The target is the single-stranded DNA-binding protein of Limosilactobacillus. The site is a surface of β-strands and adjoining loops, and the binder is a nanobody. All structures and binding effects here are computed rather than measured, so they may be mistaken.

Target sequence: MISATIIGRLTRDPEQQQVGQYNVTHFTVASNSTRKNRDGEYDNTFVRCTVFGRQGDVIAQRFQKGQPIIVSGELSTSTWKDKQGQDRTSVEMSVQNFSFTLQDRFQNQSSGQDHVEEVSDDDMPF

Starting nanobody: QVQLVESGGGLVQVGGSLRLSCVVSGSNFSIYPVGWYRQAPGKRREMVADILPDGNTSYAGSVKGRFTISRDNAKKTSYLQMNNVKPEDTGVYYCRLVSWDSYWGQGTQVTVSS

Numbering runs sequentially along each chain, without an antibody scheme. At the start, the binder's CDR1 lies against target E74, S76, E92 and S94, and CDR2 meets target Q21, Y22 and F52. In CDR3, R96 hydrogen-bonds to target Q17, V98 covers target V19 and V24, and W100 rests on target H26, F27 and R48. Each mutant changes one binder residue in the best design so far and is compared with that design.

For the mutation Y32F, in CDR1, the prediction is weaker binding. The tyrosine hydrogen-bonds to target E92, and phenylalanine lacks the hydroxyl to do so. The mutant cannot be placed reliably on the target, however, so its contacts cannot tell us the cause. Y32 stays.

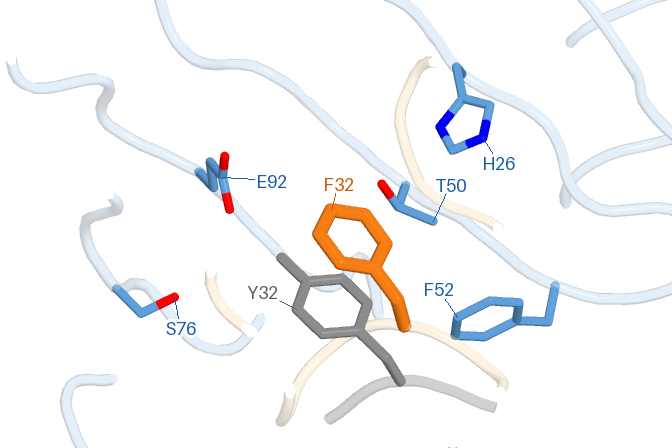
Y32F, with the old side chain gray, the new one orange, and target H26, T50, F52, S76 and E92 blue. These views use one predicted model apiece and draw its polar contacts as dashes; the discussion ignores those that don't recur across predictions.

Mutant D50A, in CDR2, behaves as an improved binder in the model. The aspartate grazes target V19, G20, Q21 and Y22, while alanine only brushes V19. Nearby, the backbone of binder T57 gains a hydrogen bond to target Y22, and binder S58 gains one to the backbone of target Q21. Removing a charge that has no partner plausibly lets this target loop settle against CDR2. D50A is carried forward.

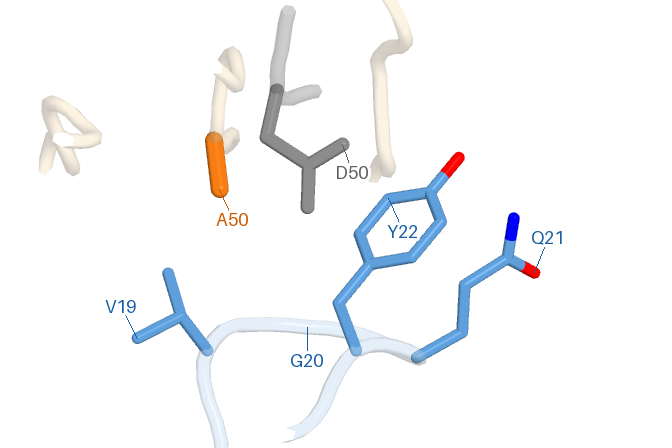
D50A beside target V19, G20, Q21 and Y22.

The computed result for N28L, in CDR1, is essentially unaltered binding. Asparagine lies against target S76 and hydrogen-bonds to it, whereas leucine leans on target S78 and E92. One set of contacts seems to substitute for the other, and N28 is kept.

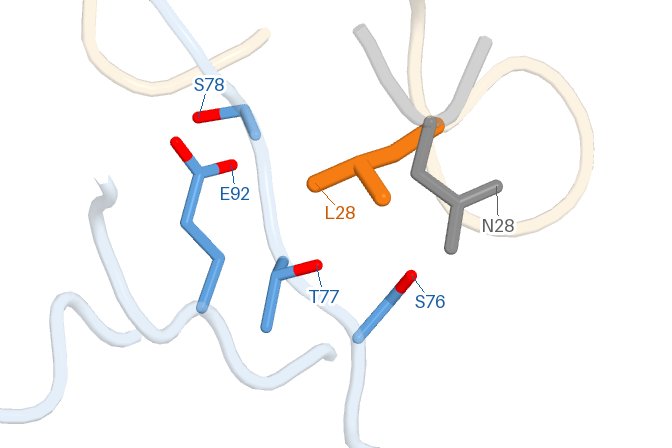
N28L with target S76, T77, S78 and E92.

With S27Q, next door, predicted binding is about unchanged. Serine has no lasting contact with the target, and the longer glutamine just reaches target S78 and E92, while binder N28 loses its packing against target S76. The mutation is not kept.

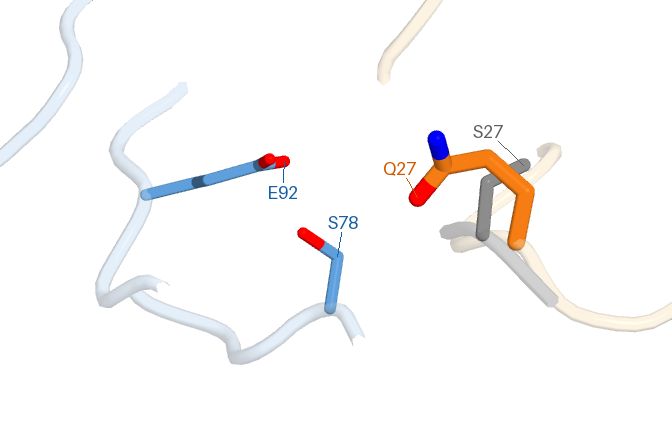
S27Q with target S78 and E92.

Mutant R96P, at the base of CDR3, is modelled as a compromised binder. Arginine hydrogen-bonds to target Q17, but proline makes no stable contact, and the bond from the binder's T57 backbone to target Y22 also goes. Proline restricts the backbone and has no amide hydrogen, so it may disturb the loop's footing too. R96 stays.

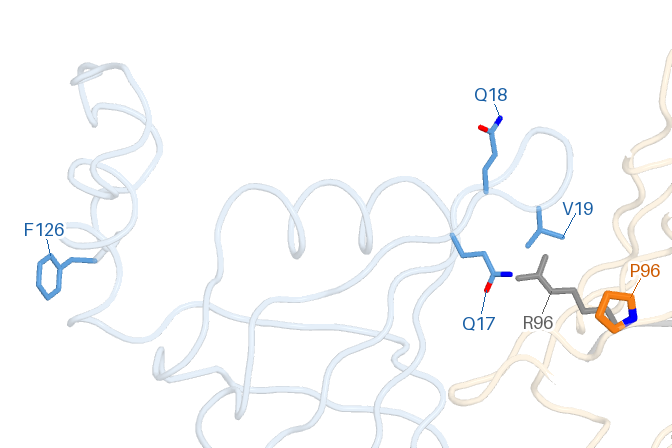
R96P with target Q17, Q18, V19 and F126.

For N56S, in CDR2, the model returns much the same binding. Serine sits against target Y22, which asparagine only skims. Binder N28 gains a hydrogen bond to target E92 but loses its packing on target S76, and binder V98 and S99 pick up target Q17. Added contacts need not add up to a better design, and N56 remains.

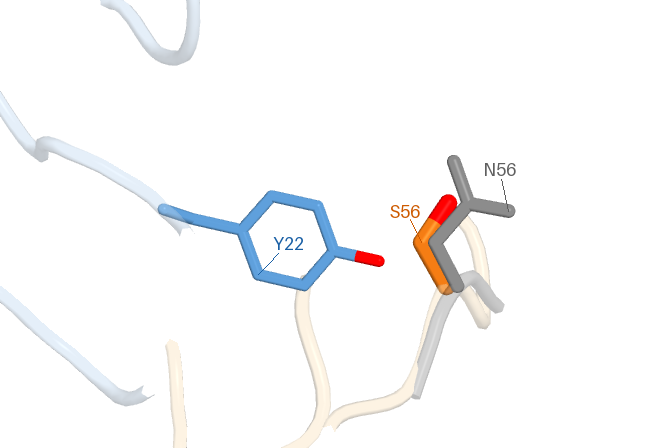
N56S beside target Y22.

The mutation P33L, in CDR1, is predicted to improve binding. In the best design so far, proline makes only glancing contact with target V24. Leucine reaches target V19, Y22 and F52, and its larger nonpolar side chain probably fills this hydrophobic patch better. Target Y22 also gains packing from binder A50 and a hydrogen bond from binder N56. P33L is carried forward alongside D50A.

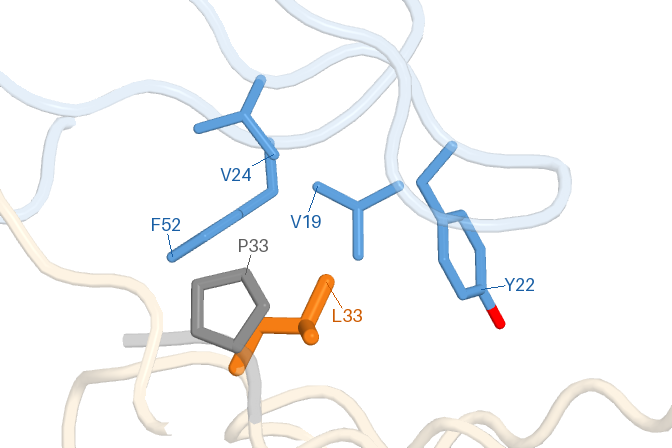
P33L among target V19, Y22, V24 and F52.

Mutant S58N, in CDR2, is computed to be roughly equivalent to the best design so far. Serine and asparagine both lie against target Q21 and Y22, so either small polar residue appears to suit this loop. S58 is retained.

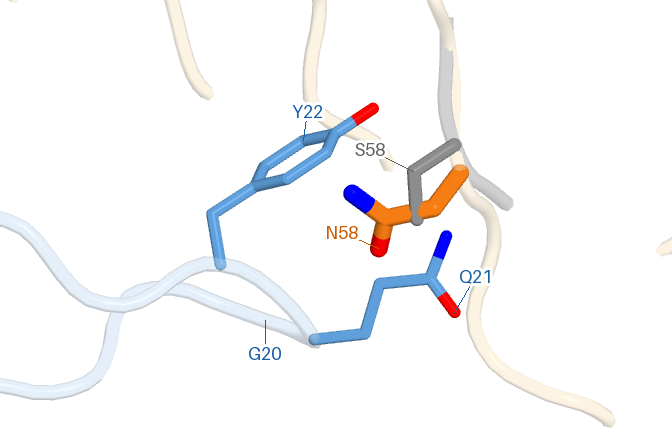
S58N with target G20, Q21 and Y22.

The prediction for S58T is little change in binding. Threonine keeps serine's contacts with target Q21 and Y22. Binder N28 gains a hydrogen bond to target E74, while binder L33, A50 and N56 lose their hold on target Y22. These shifts may offset one another, and S58 again stays.

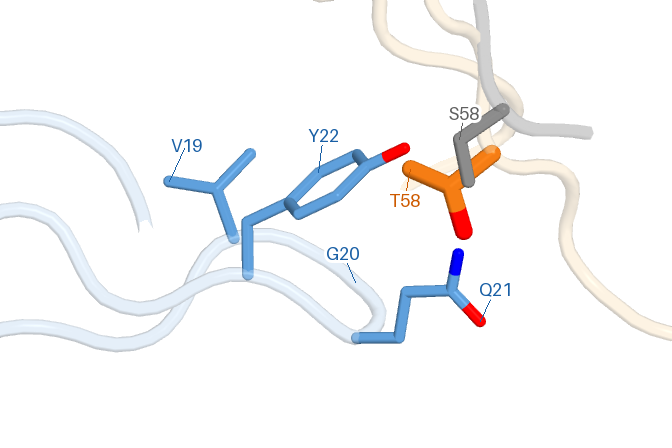
S58T with target V19, G20, Q21 and Y22.

For R96P, now made in the design carrying L33, predicted binding is far weaker. The hydrogen bond to target Q17 again disappears with nothing in its place. Binder M47, in the framework, also leaves target G20, and binder A50 and N56 leave target Y22. Such distant losses suggest a wider shift in how the nanobody sits. The mutation is dropped.

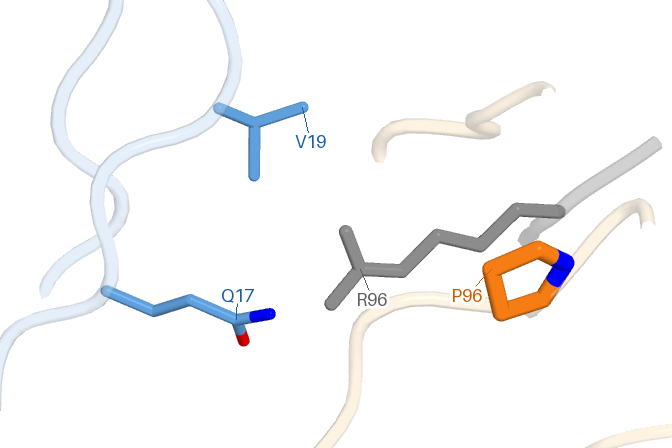
R96P with target Q17 and V19.

Mutant Y103S, at the end of CDR3, behaves as a poorer binder in the model. Tyrosine only brushes target S78, and serine has no steady contact. Binder W100 gains a hydrogen bond to the target's C49 backbone and binder D101 a salt bridge to target R48, but the bonds from binder N56 to target Y22 and from the binder's S99 backbone to target H26 are lost. The ring may help position CDR3, and it stays.

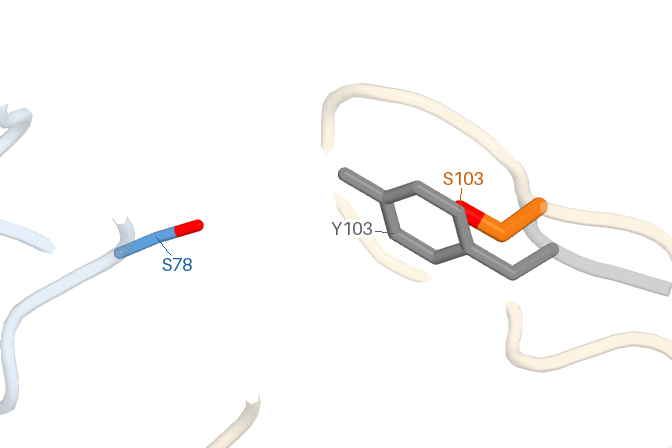
Y103S near target S78.

The computed result for S102G, also in CDR3, is impaired binding. Serine's faint contact with target Q17 vanishes, as do the bond from binder S99 to target H26 and the contacts of binder A50 and N56 with target Y22. Glycine may make this part of the loop too flexible. S102 is kept.

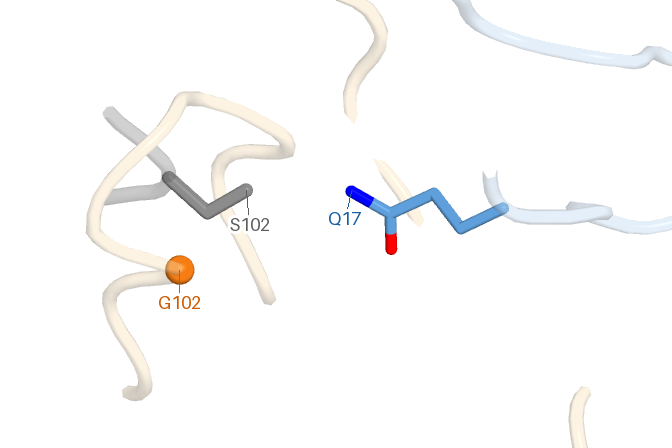
S102G near target Q17.

The mutation S99T, in the middle of CDR3, is predicted to weaken binding. With serine, the backbone hydrogen-bonds to target H26, whereas threonine merely grazes target Q17 and H26. Binder N28 gains a bond to target S76, and binder N56 loses its bond to target Y22. A β-branched side chain may hinder the backbone's close approach. The mutation is set aside.

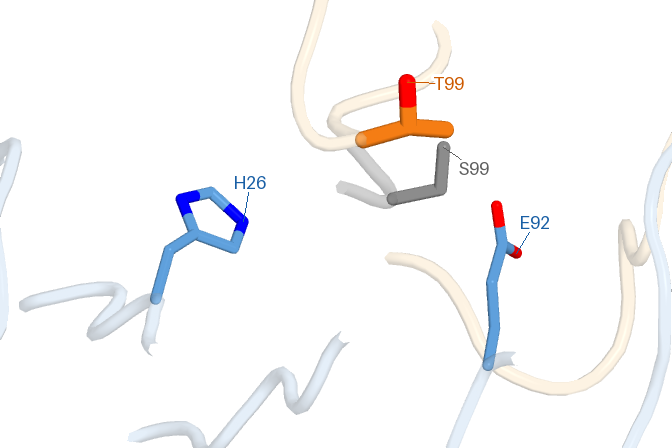
S99T with target H26 and E92.

Mutant Y32I is modelled as about equal to the best design so far. Tyrosine's hydrogen bonds to target S76 and E92 give way to a light touch on target F52. Binder L33 loses target Y22, binder R96 loses target Q17, and binder D101 comes near the like charge of target E92. The contacts do not explain this tolerance, but it cautions against reading Y32F as proof that the hydroxyl is essential. Y32 remains.

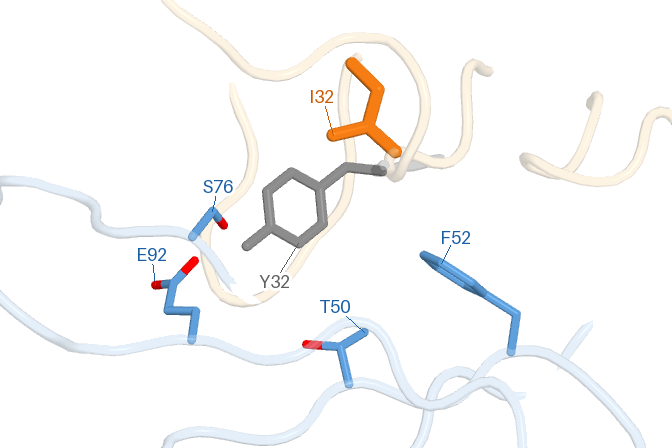
Y32I with target T50, F52, S76 and E92.

For W100E, in CDR3, the model returns severely impaired binding. Tryptophan spreads over target H26, F27, R48 and C49. Glutamate keeps H26 and R48, forming a salt bridge with the latter, but sits near the negative target E15. Binder M47 also loses target G20, and binder A50 and N56 lose target Y22. The charge pair apparently cannot replace a broad aromatic face, and W100 stays.

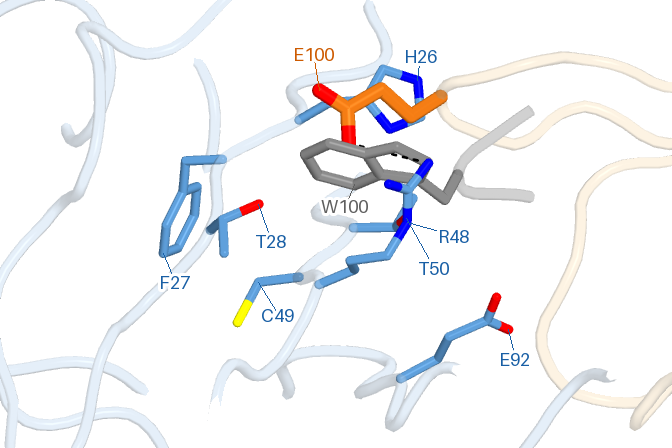
W100E with target H26, F27, T28, R48, C49 and T50.

With N56T, predicted binding is about unchanged. Asparagine's hydrogen bond to target Y22 becomes a marginal contact, and binder L33 slips off the same ring. That bond disappears in several weaker mutants, yet this result suggests that its loss alone costs little. N56 is retained.

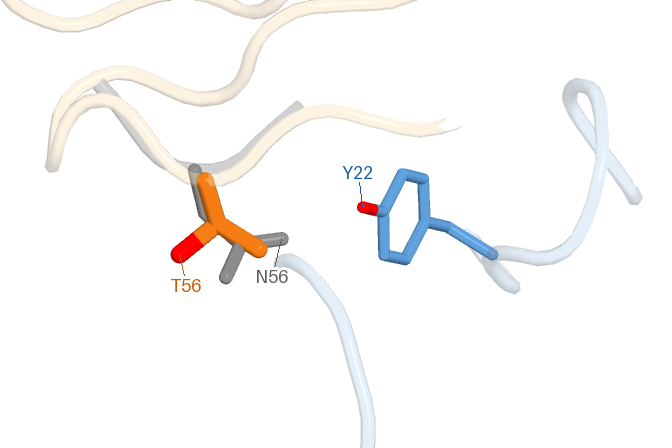
N56T beside target Y22.

Mutant Y103L is computed to be a compromised binder. Leucine loses tyrosine's slight contact with target S78. As with serine, binder W100 bonds to the target's C49 backbone and binder D101 pairs with target R48, while binder S99 loses target H26 and binder N56, here joined by A50, loses target Y22. A polar and an aliphatic replacement both fall short, which supports a shaping role for tyrosine. Y103 stays.

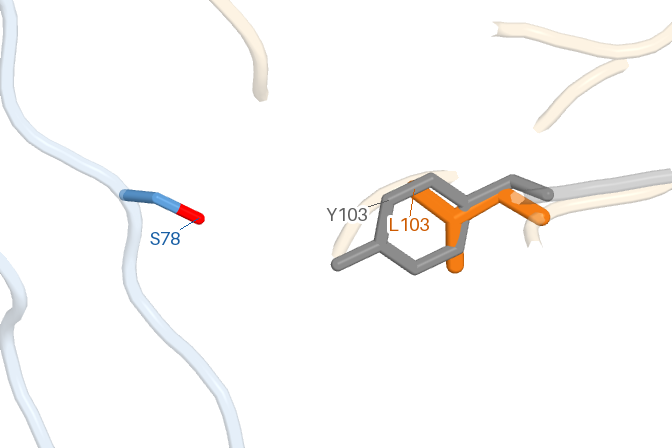
Y103L near target S78.

The prediction for L33V is impaired binding. Valine still meets target V19 and F52 but, being shorter than leucine, misses target Y22. That ring also loses its contacts with binder A50, N56 and T57. Leucine's reach probably helps organize the whole patch, in keeping with its advantage over proline. L33 is kept.

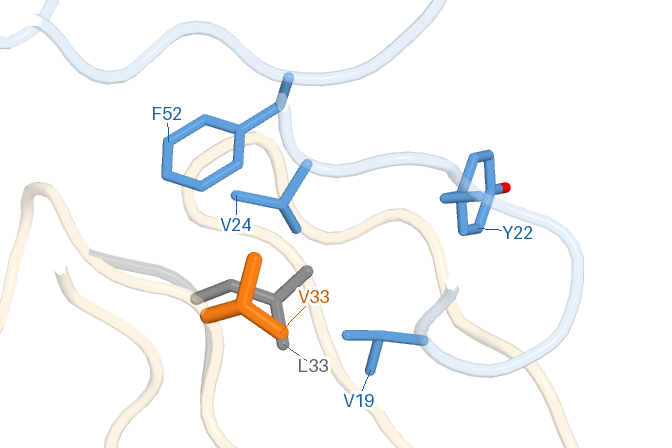
L33V among target V19, Y22, V24 and F52.

The mutation S99G is predicted to improve binding greatly. Glycine keeps the backbone hydrogen bond to target H26, and the changes appear elsewhere. Binder N28 gains hydrogen bonds to target E74 and S76, and binder S30 gains one to E74. Meanwhile binder Y32 loses its bond to target E92, binder R96 its bond to target Q17, and binder L33 its packing against target Y22. Since glycine beats serine and serine beats threonine, less bulk or more backbone freedom may let the nanobody seat itself better. S99G is carried forward.

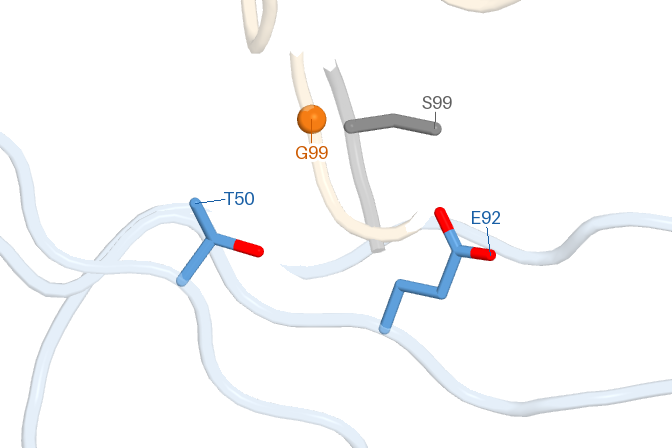
S99G with target T50 and E92.

The best design overall combines P33L, D50A and S99G, and is predicted to bind far better than the starting nanobody, with a confidently modelled interface.

Its sequence: QVQLVESGGGLVQVGGSLRLSCVVSGSNFSIYLVGWYRQAPGKRREMVAAILPDGNTSYAGSVKGRFTISRDNAKKTSYLQMNNVKPEDTGVYYCRLVGWDSYWGQGTQVTVSS

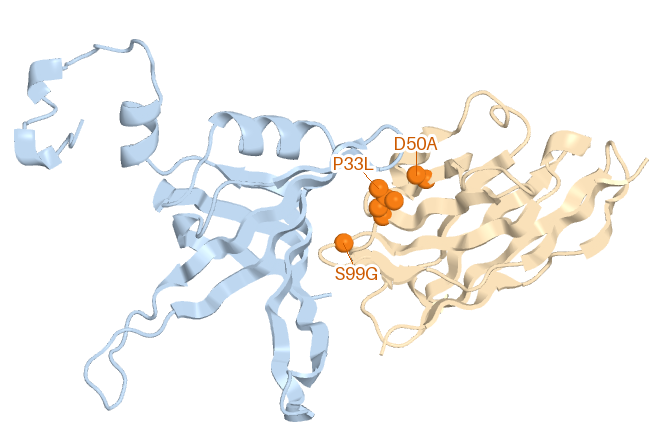
The whole complex, with the target pale blue, the binder pale orange, and the mutations P33L, D50A and S99G as orange spheres.

What, then, does this target want from a binder? The predictions favor two areas of close packing. Around target V19, Y22 and F52, they favor a nonpolar side chain with leucine's reach at binder position 33 and a small, uncharged one at 50, with binder M47, L52, P53 and V98 completing the cover. Over target H26, F27, R48 and C49, they favor a broad aromatic residue at binder position 100, preceded by glycine at 99, whose backbone bonds to target H26. Alongside these, the binder's polar N28 and S30 meet target E74, and N28 also bonds to target S76.

The predictions also favor keeping binder R96, S102 and Y103, perhaps more for the shape of CDR3 than for direct contact. Binder positions 27, 28, 56 and 58 tolerate the mutations tried, and 32 accepts isoleucine although phenylalanine fares worse in an earlier design. All of these comparisons predate G99. The things to avoid in the binder are acidic residues at 50 and 100, proline at 96, shorter side chains at 33 and added bulk at 99.